# Editing a minibinder against a Brevibacillus DUF4937 protein

The target is a DUF4937 domain-containing protein from Brevibacillus, and the sequence used here may be just one domain of it.

Target sequence: MLIKWIACQVREGQKQSFSRGQEQWRAVREVDGFLGQAGGWNVSDPAEAVILAFWRDEAAYRAFMANHHDPIFAKTRQQQTYERIRVELYERVRDMPGTMENVLDALAVGKWLRLERRPVLPEADSLAGWTGAAAGVAGKAVKDGGRFLVATVWDAAQPDQEGTSGAIIAALEDAWLVLP

The site combines a helical surface, including Y61, R62, M65, D70 and F73, with a strand running through I85 and V87 and a loop carrying K143.

The starting binder has 93 residues: GMTPREIVRKIAREALDKDRGEEIMYELDEGEYDNEEVILVQAIRKALRYIIKLLEEIEAGEIDEEEAEEKLEEFLEEVLEQLDREMEELERR

The predicted pose of the binder on its target:
Amino acid sequence: MLIKWIACQVREGQKQSFSRGQEQWRAVREVDGFLGQAGGWNVSDPAEAVILAFWRDEAAYRAFMANHHDPIFAKTRQQQTYERIRVELYERVRDMPGTMENVLDALAVGKWLRLERRPVLPEADSLAGWTGAAAGVAGKAVKDGGRFLVATVWDAAQPDQEGTSGAIIAALEDAWLVLP
Amino acid sequence: GMTPREIVRKIAREALDKDRGEEIMYELDEGEYDNEEVILVQAIRKALRYIIKLLEEIEAGEIDEEEAEEKLEEFLEEVLEQLDREMEELERR
């Protein structure tokens, strides 16, 4: 499973336009190897849009980027709404069941997304800070062997931001949810 | 430094085979970009997708290299014109 983390710094007054553009990404739901996508606004930086996408494997993702991504992106006109975009890619290395079996199932009911970068893959015991999540996933950065992502989805109370490298919490937007 | 147009043409010349073109497109995905860089990356990716298509057509015997070069030059002019329009629109904001 390939995990894509997108962060956009949205320009003042452009949040509605960005959000309308993000809704057009539902076009991706029928692309081969697409597994799910969710996103929302960073609770600590209301101008930052946060999106997390899941792909079956690198081959499916490369095919998507080669054949489908850019025409969809152009139609959204989202590049006009933000000043900066960051994209990080991770390969899943651990599933983290909670009240649900996996993070993909949790997307359907998620209200919050918690993202944390770590310098070392946490031991199972050190993941206790995500206790109460619906589910999560840990990934290893594709370009940087010393960087790991811990992503958890929450369906009730807002999670804490405390963590080794600081956490990003996004309030998920129902309209940005894309499921196959 | 190089202009956005010169960068697109340079990278198009570096995509000498399908594997190299696909690797460049994949490497350009991950990173941190401002608006001008996004427009530039999109132009580069559009050019690379077309080059890969042409290389596949040559391999299939549908066109030869001379035909492919003519098609590529025409398509690159379209990409560069679109790039110029997008850069100009960005500056008006």

Nothing here is measured in a lab: every structure and every effect comes from a prediction model. Each trial edits the reference, meaning the best design so far, and is compared with it.

## 1. What happens with Y26N, E30A and R93Q?

Predicted affinity decreases sharply, and the model cannot place the binder reliably. In the reference, binder Y26 hydrogen bonds to target E58 and rests against Y61, R62 and L89, while binder E30 forms a salt bridge with target R147. The smaller replacements would give up much of this. R93Q removes a positive charge near target R11, but the three effects cannot be separated.

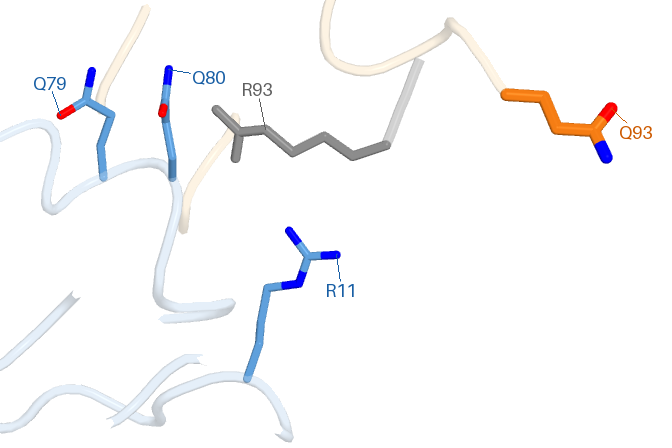
R93Q overlaid on the reference pose near target R11, Q79 and Q80, with the old side chain gray, the new one orange and target residues blue. Dashes in these pictures mark polar contacts in a single prediction; only those that persist from model to model count as bonds in the text.

## 2. How do E32R and Y33F fare?

The pair causes a large decrease in predicted affinity, with no dependable pose. Both sit on the binder's short strand, where E32 lies against target R84 and R86, and Y33 pairs its backbone with target I85. An arginine beside those arginines could be repelled, though the loss of the tyrosine hydroxyl may also matter.

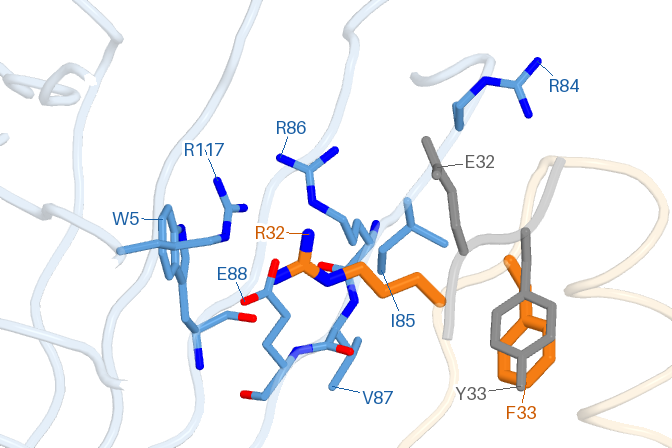
E32R and Y33F overlaid on the reference pose beside target R84, I85 and R86.

## 3. What does G31P do?

Predicted affinity decreases steeply, and the binding arrangement becomes uncertain. Binder G31 makes a backbone hydrogen bond with target V87. Proline has no amide hydrogen to donate and restricts the backbone, so it probably disrupts the pairing of the two strands.

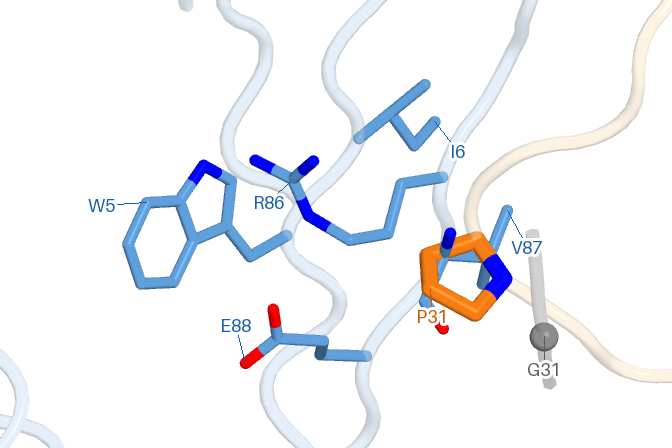
G31P overlaid on the reference pose near target R86, V87 and E88.

## 4. What comes of G31N, E89D and R93H?

There is a large decrease in predicted affinity, and no trustworthy complex emerges. Binder E89 has no stable target contact to lose, and R93 lies against target Q80. G31N is the natural suspect, since it adds a side chain where the strands meet, but it is not tested alone.

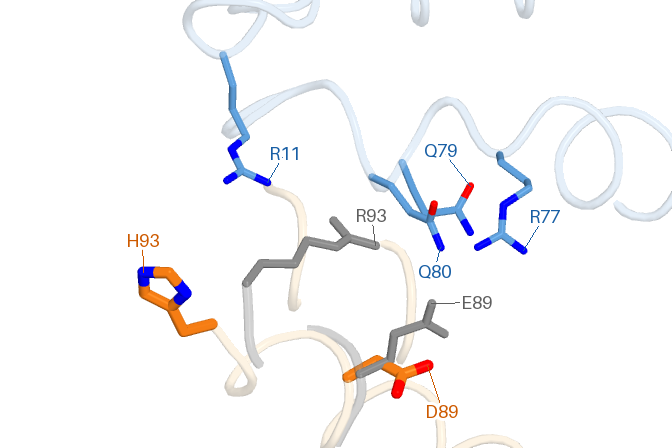
E89D and R93H overlaid on the reference pose near target R11, R77 and Q80.

## 5. What about Y26W, D29E and R45L?

Together they greatly decrease predicted affinity and leave the pose unresolved. Tryptophan needs more room than binder Y26, and glutamate lengthens D29, which bonds to target K4 and Y61. Leucine cannot reproduce the polar links from binder R45 to target M65 and D70. Any of these could contribute.

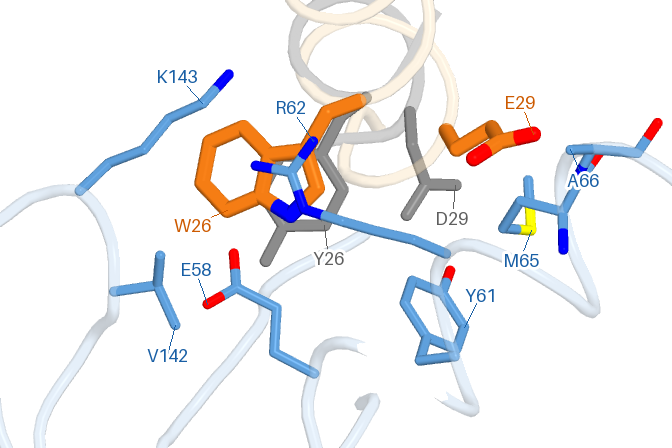
Y26W and D29E overlaid on the reference pose among target E58, Y61, R62 and M65.

## 6. Where do Y33W, N35V and R45F lead?

They lead to a large decrease in predicted affinity, without a reliable pose. Y33W enlarges the binder ring lying on target I85. N35V removes a side chain able to hydrogen bond to the backbone of target Y82, and R45F removes the charge facing target D70. The cost cannot be assigned to one edit.

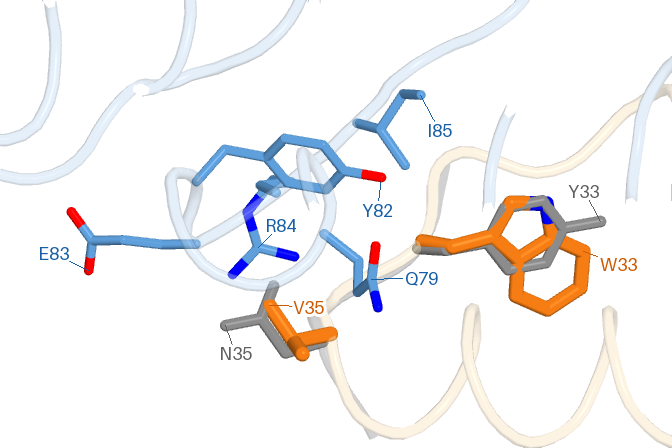
Y33W and N35V overlaid on the reference pose along target Y82, E83 and I85.

## 7. What does R45L do alone?

This single edit decreases predicted affinity sharply, leaving no convincing placement. From the binder's third helix, R45 hydrogen bonds to the backbone of target M65 and forms a salt bridge with D70. Leucine can do neither, which suggests that this spot needs a long, positively charged donor. Losing R45 could also suffice to explain trials 5 and 6.

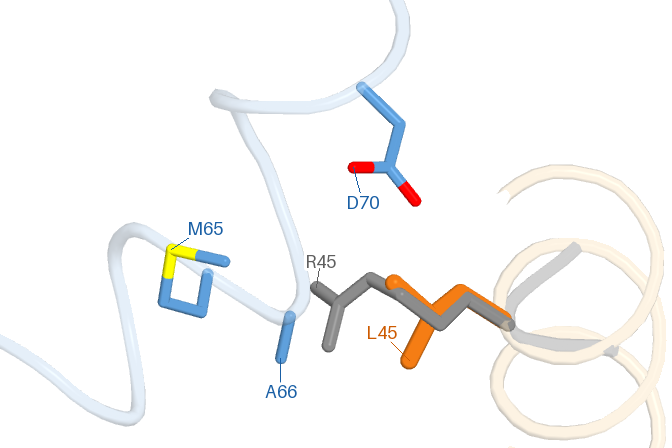
R45L overlaid on the reference pose near target M65, A66 and D70.

## 8. What follows from E22R, E23I and E89F?

Predicted affinity is essentially unchanged, so the reference stays. Binder E23 loses its salt bridge with target R62, and binder D29 picks one up, perhaps compensating. Binder R22 finds no lasting partner, while F89 only grazes target Q80. Binder Y26 also loses its hydrogen bond to target E58 and its packing with E58 and Y61, hinting that this bond is dispensable.

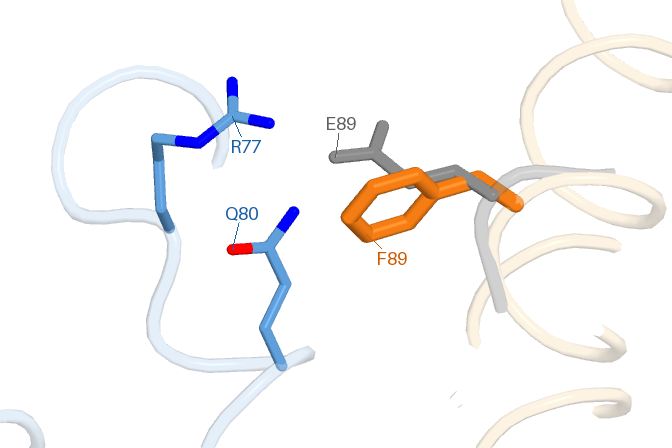
E89F with target R77 and Q80.

## 9. How do G31L, Y33E and Q42M play out?

Predicted affinity decreases by a wide margin, and the pose is in doubt. G31L adds bulk opposite target V87, Y33E puts a charge against the hydrophobic target I85, and Q42M alters the binder's contact with target F73. None is isolated, but every replacement of G31 so far accompanies a large decrease, consistent with a need for glycine.

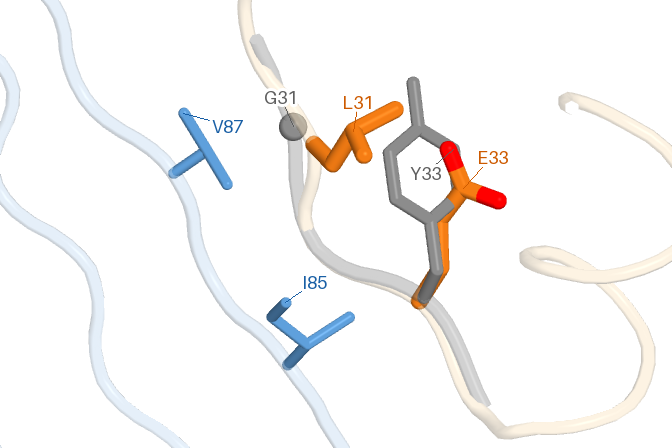
G31L and Y33E with target I85 and V87.

## 10. What is the effect of E32A?

Predicted affinity holds about level, and the edit is not kept. Alanine still touches target R86 but no longer reaches R84, and binder D29 stops packing against target Y61. The negative charge at binder position 32 appears optional, even beside these arginines.

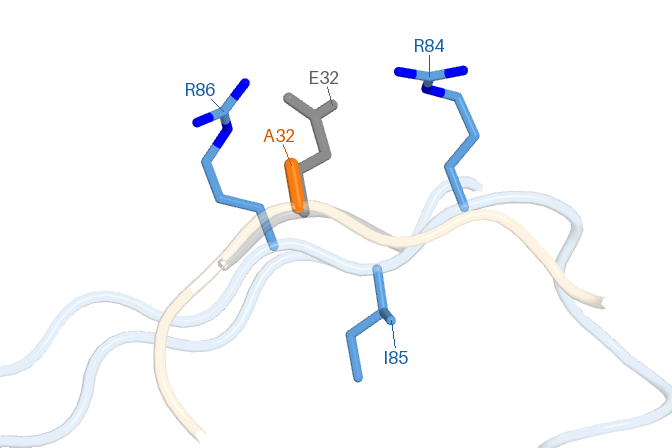
E32A beside target R84, I85 and R86.

## 11. What happens with R93V?

Little changes in predicted affinity, so the reference is retained. Binder R93, the last residue, lies against target Q80 and near the like charge of R11. Valine removes that charge and only brushes R11. Either the effects cancel or this end of the binder contributes little.

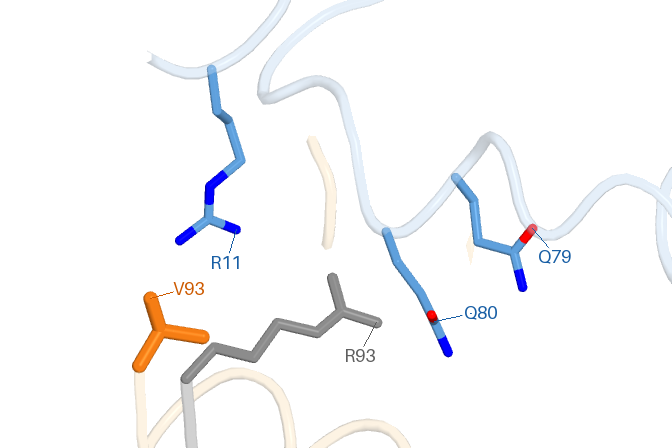
R93V near target R11, Q79 and Q80.

## 12. What does E30Q do?

Predicted affinity increases, and this variant becomes the reference. In the loop before the binder's strand, glutamine still rests against target L89 and K143. It gives up the salt bridge with R147, the packing with E88 and the hydrogen bonds to L89 and K143. Nearby, binder E32 gains a salt bridge with target R84, while binder D29 loses its bonds to target K4 and Y61.

With so much lost, the contacts do not readily explain the gain. One possibility is that a neutral amide sits more comfortably beside the acidic target E88.

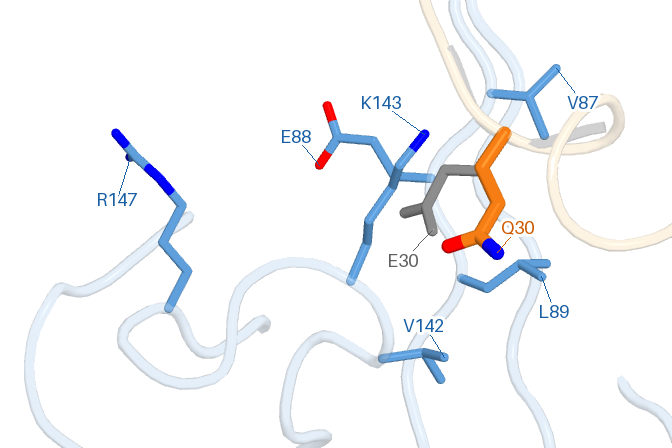
E30Q among target E88, L89, K143 and R147.

## 13. How does Y26H fare?

The result is a large decrease in predicted affinity, with no settled pose. Binder Y26, on the second helix, lies against target E58, Y61, R62 and L89. Histidine keeps a ring, but a smaller and more polar one that probably covers this patch poorly.

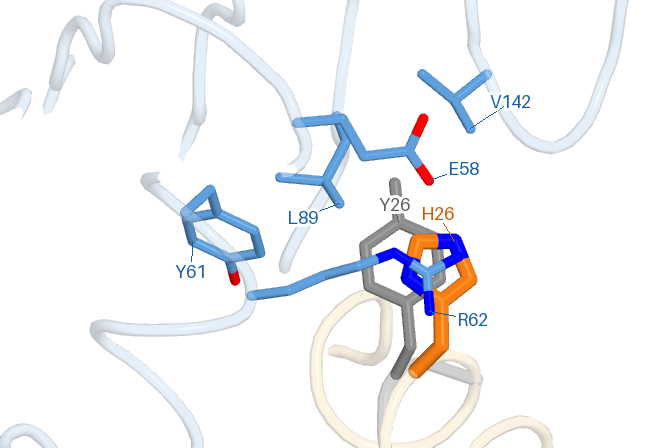
Y26H overlaid on the reference pose among target E58, Y61, R62 and L89.

## 14. What comes of Y26F and L90W?

The pair increases predicted affinity, and both edits carry forward. Binder F26 cannot hydrogen bond to target E58, but it keeps the tyrosine's packing partners and adds V142. Binder W90 lightly touches target Y82 as well as R11, and the salt bridge from binder E32 to target R84 disappears.

Neither edit can claim the gain alone. Still, the results with asparagine, tryptophan and histidine fit the idea that position 26 wants a six-membered aromatic ring, with the hydroxyl optional.

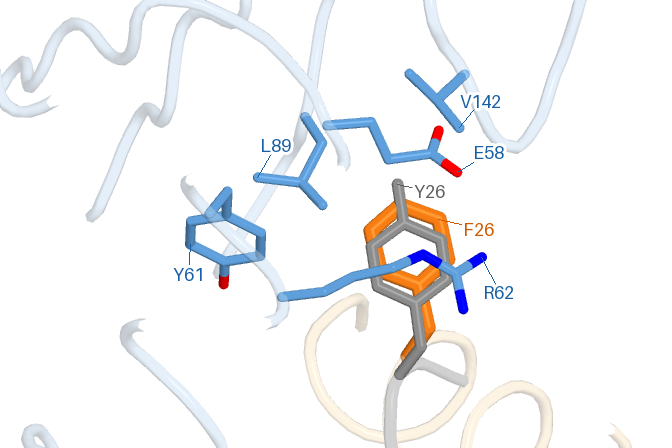
Y26F among target E58, Y61, R62, L89 and V142.

## 15. What about E22G, Q42L and E86K?

Predicted affinity increases, and all three edits enter the reference. Leucine at binder position 42 lies against target F73 as glutamine did, plausibly offering a better hydrophobic match. Binder position 22 remains at the fringe of target R62, and binder position 86 has no stable contact before or after. Binder M25 now meets target A66, while binder E23 loses its salt bridge with target R62. Which edit drives the gain is unresolved.

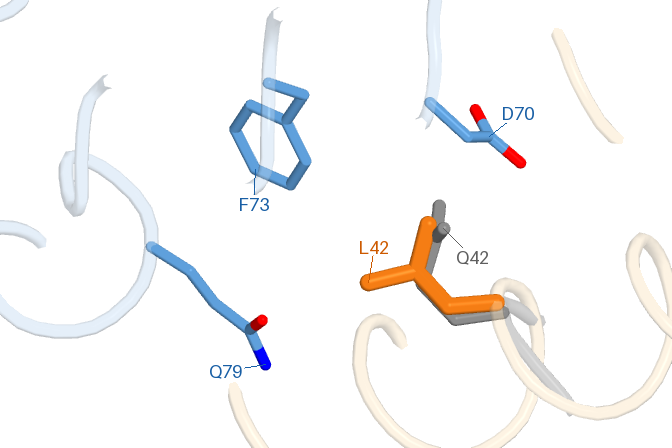
Q42L near target D70, F73 and Q79.

## 16. Where do D29R, E32K and R49Y lead?

Predicted affinity decreases sharply, no reliable pose remains, and the edits are dropped. In the reference, binder D29 again hydrogen bonds to target Y61 and lies against M65, and binder R49 forms a salt bridge with target D70. Tyrosine cannot make that bridge, and the other edits bring positive charges toward target R62, R84 and R86. Repulsion is plausible, though no edit is isolated.

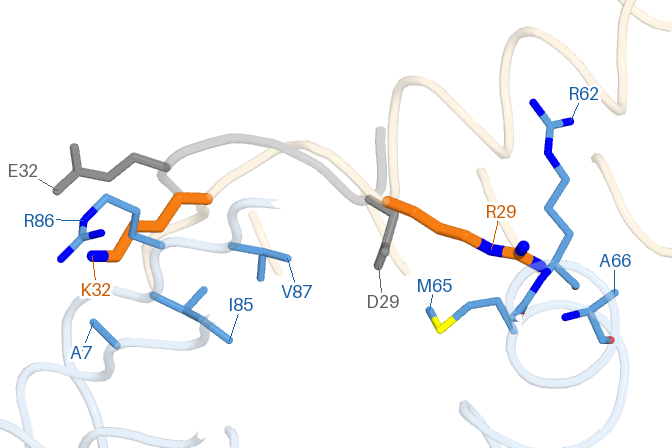
D29R and E32K overlaid on the reference pose near target Y61, R62, M65 and R86.

## What does this target want from a binder?

The best design comes from trial 15 and carries E22G, Y26F, E30Q, Q42L, E86K and L90W. Its predicted affinity is far above that of the start, and its interface is modelled with confidence.

Final sequence: GMTPREIVRKIAREALDKDRGGEIMFELDQGEYDNEEVILVLAIRKALRYIIKLLEEIEAGEIDEEEAEEKLEEFLEEVLEQLDRKMEEWERR

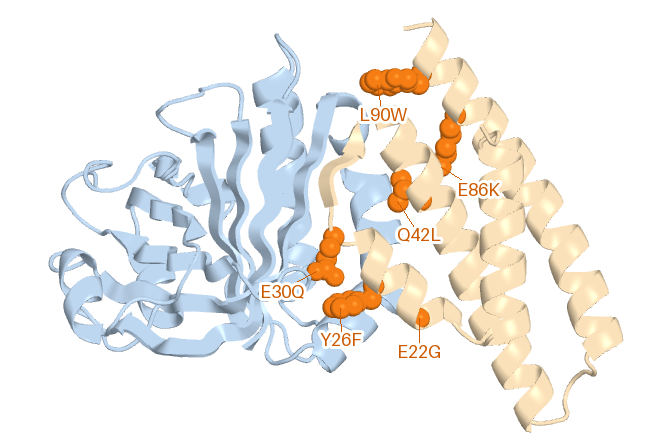
The final complex, with the target pale blue, the binder pale orange and side chains that differ from the start as orange spheres.

The predictions favor a short binder strand paired with the target's, with glycine at position 31 opposite target V87 and Y33 alongside target I85. They favor phenylalanine or tyrosine at binder position 26, against target Y61, R62 and L89, and arginine at 45 to reach target D70 and the M65 backbone. Single edits argue against proline at 31, histidine at 26 and leucine at 45, and for neutral glutamine over glutamate at 30.

The evidence from combined edits is less direct. It supports leucine at binder position 42 against target F73, keeping D29, N35 and R49 for their polar contacts, and avoiding a positive charge at 32, where alanine is tolerated. Binder positions 22, 23, 89 and 93 appear more forgiving.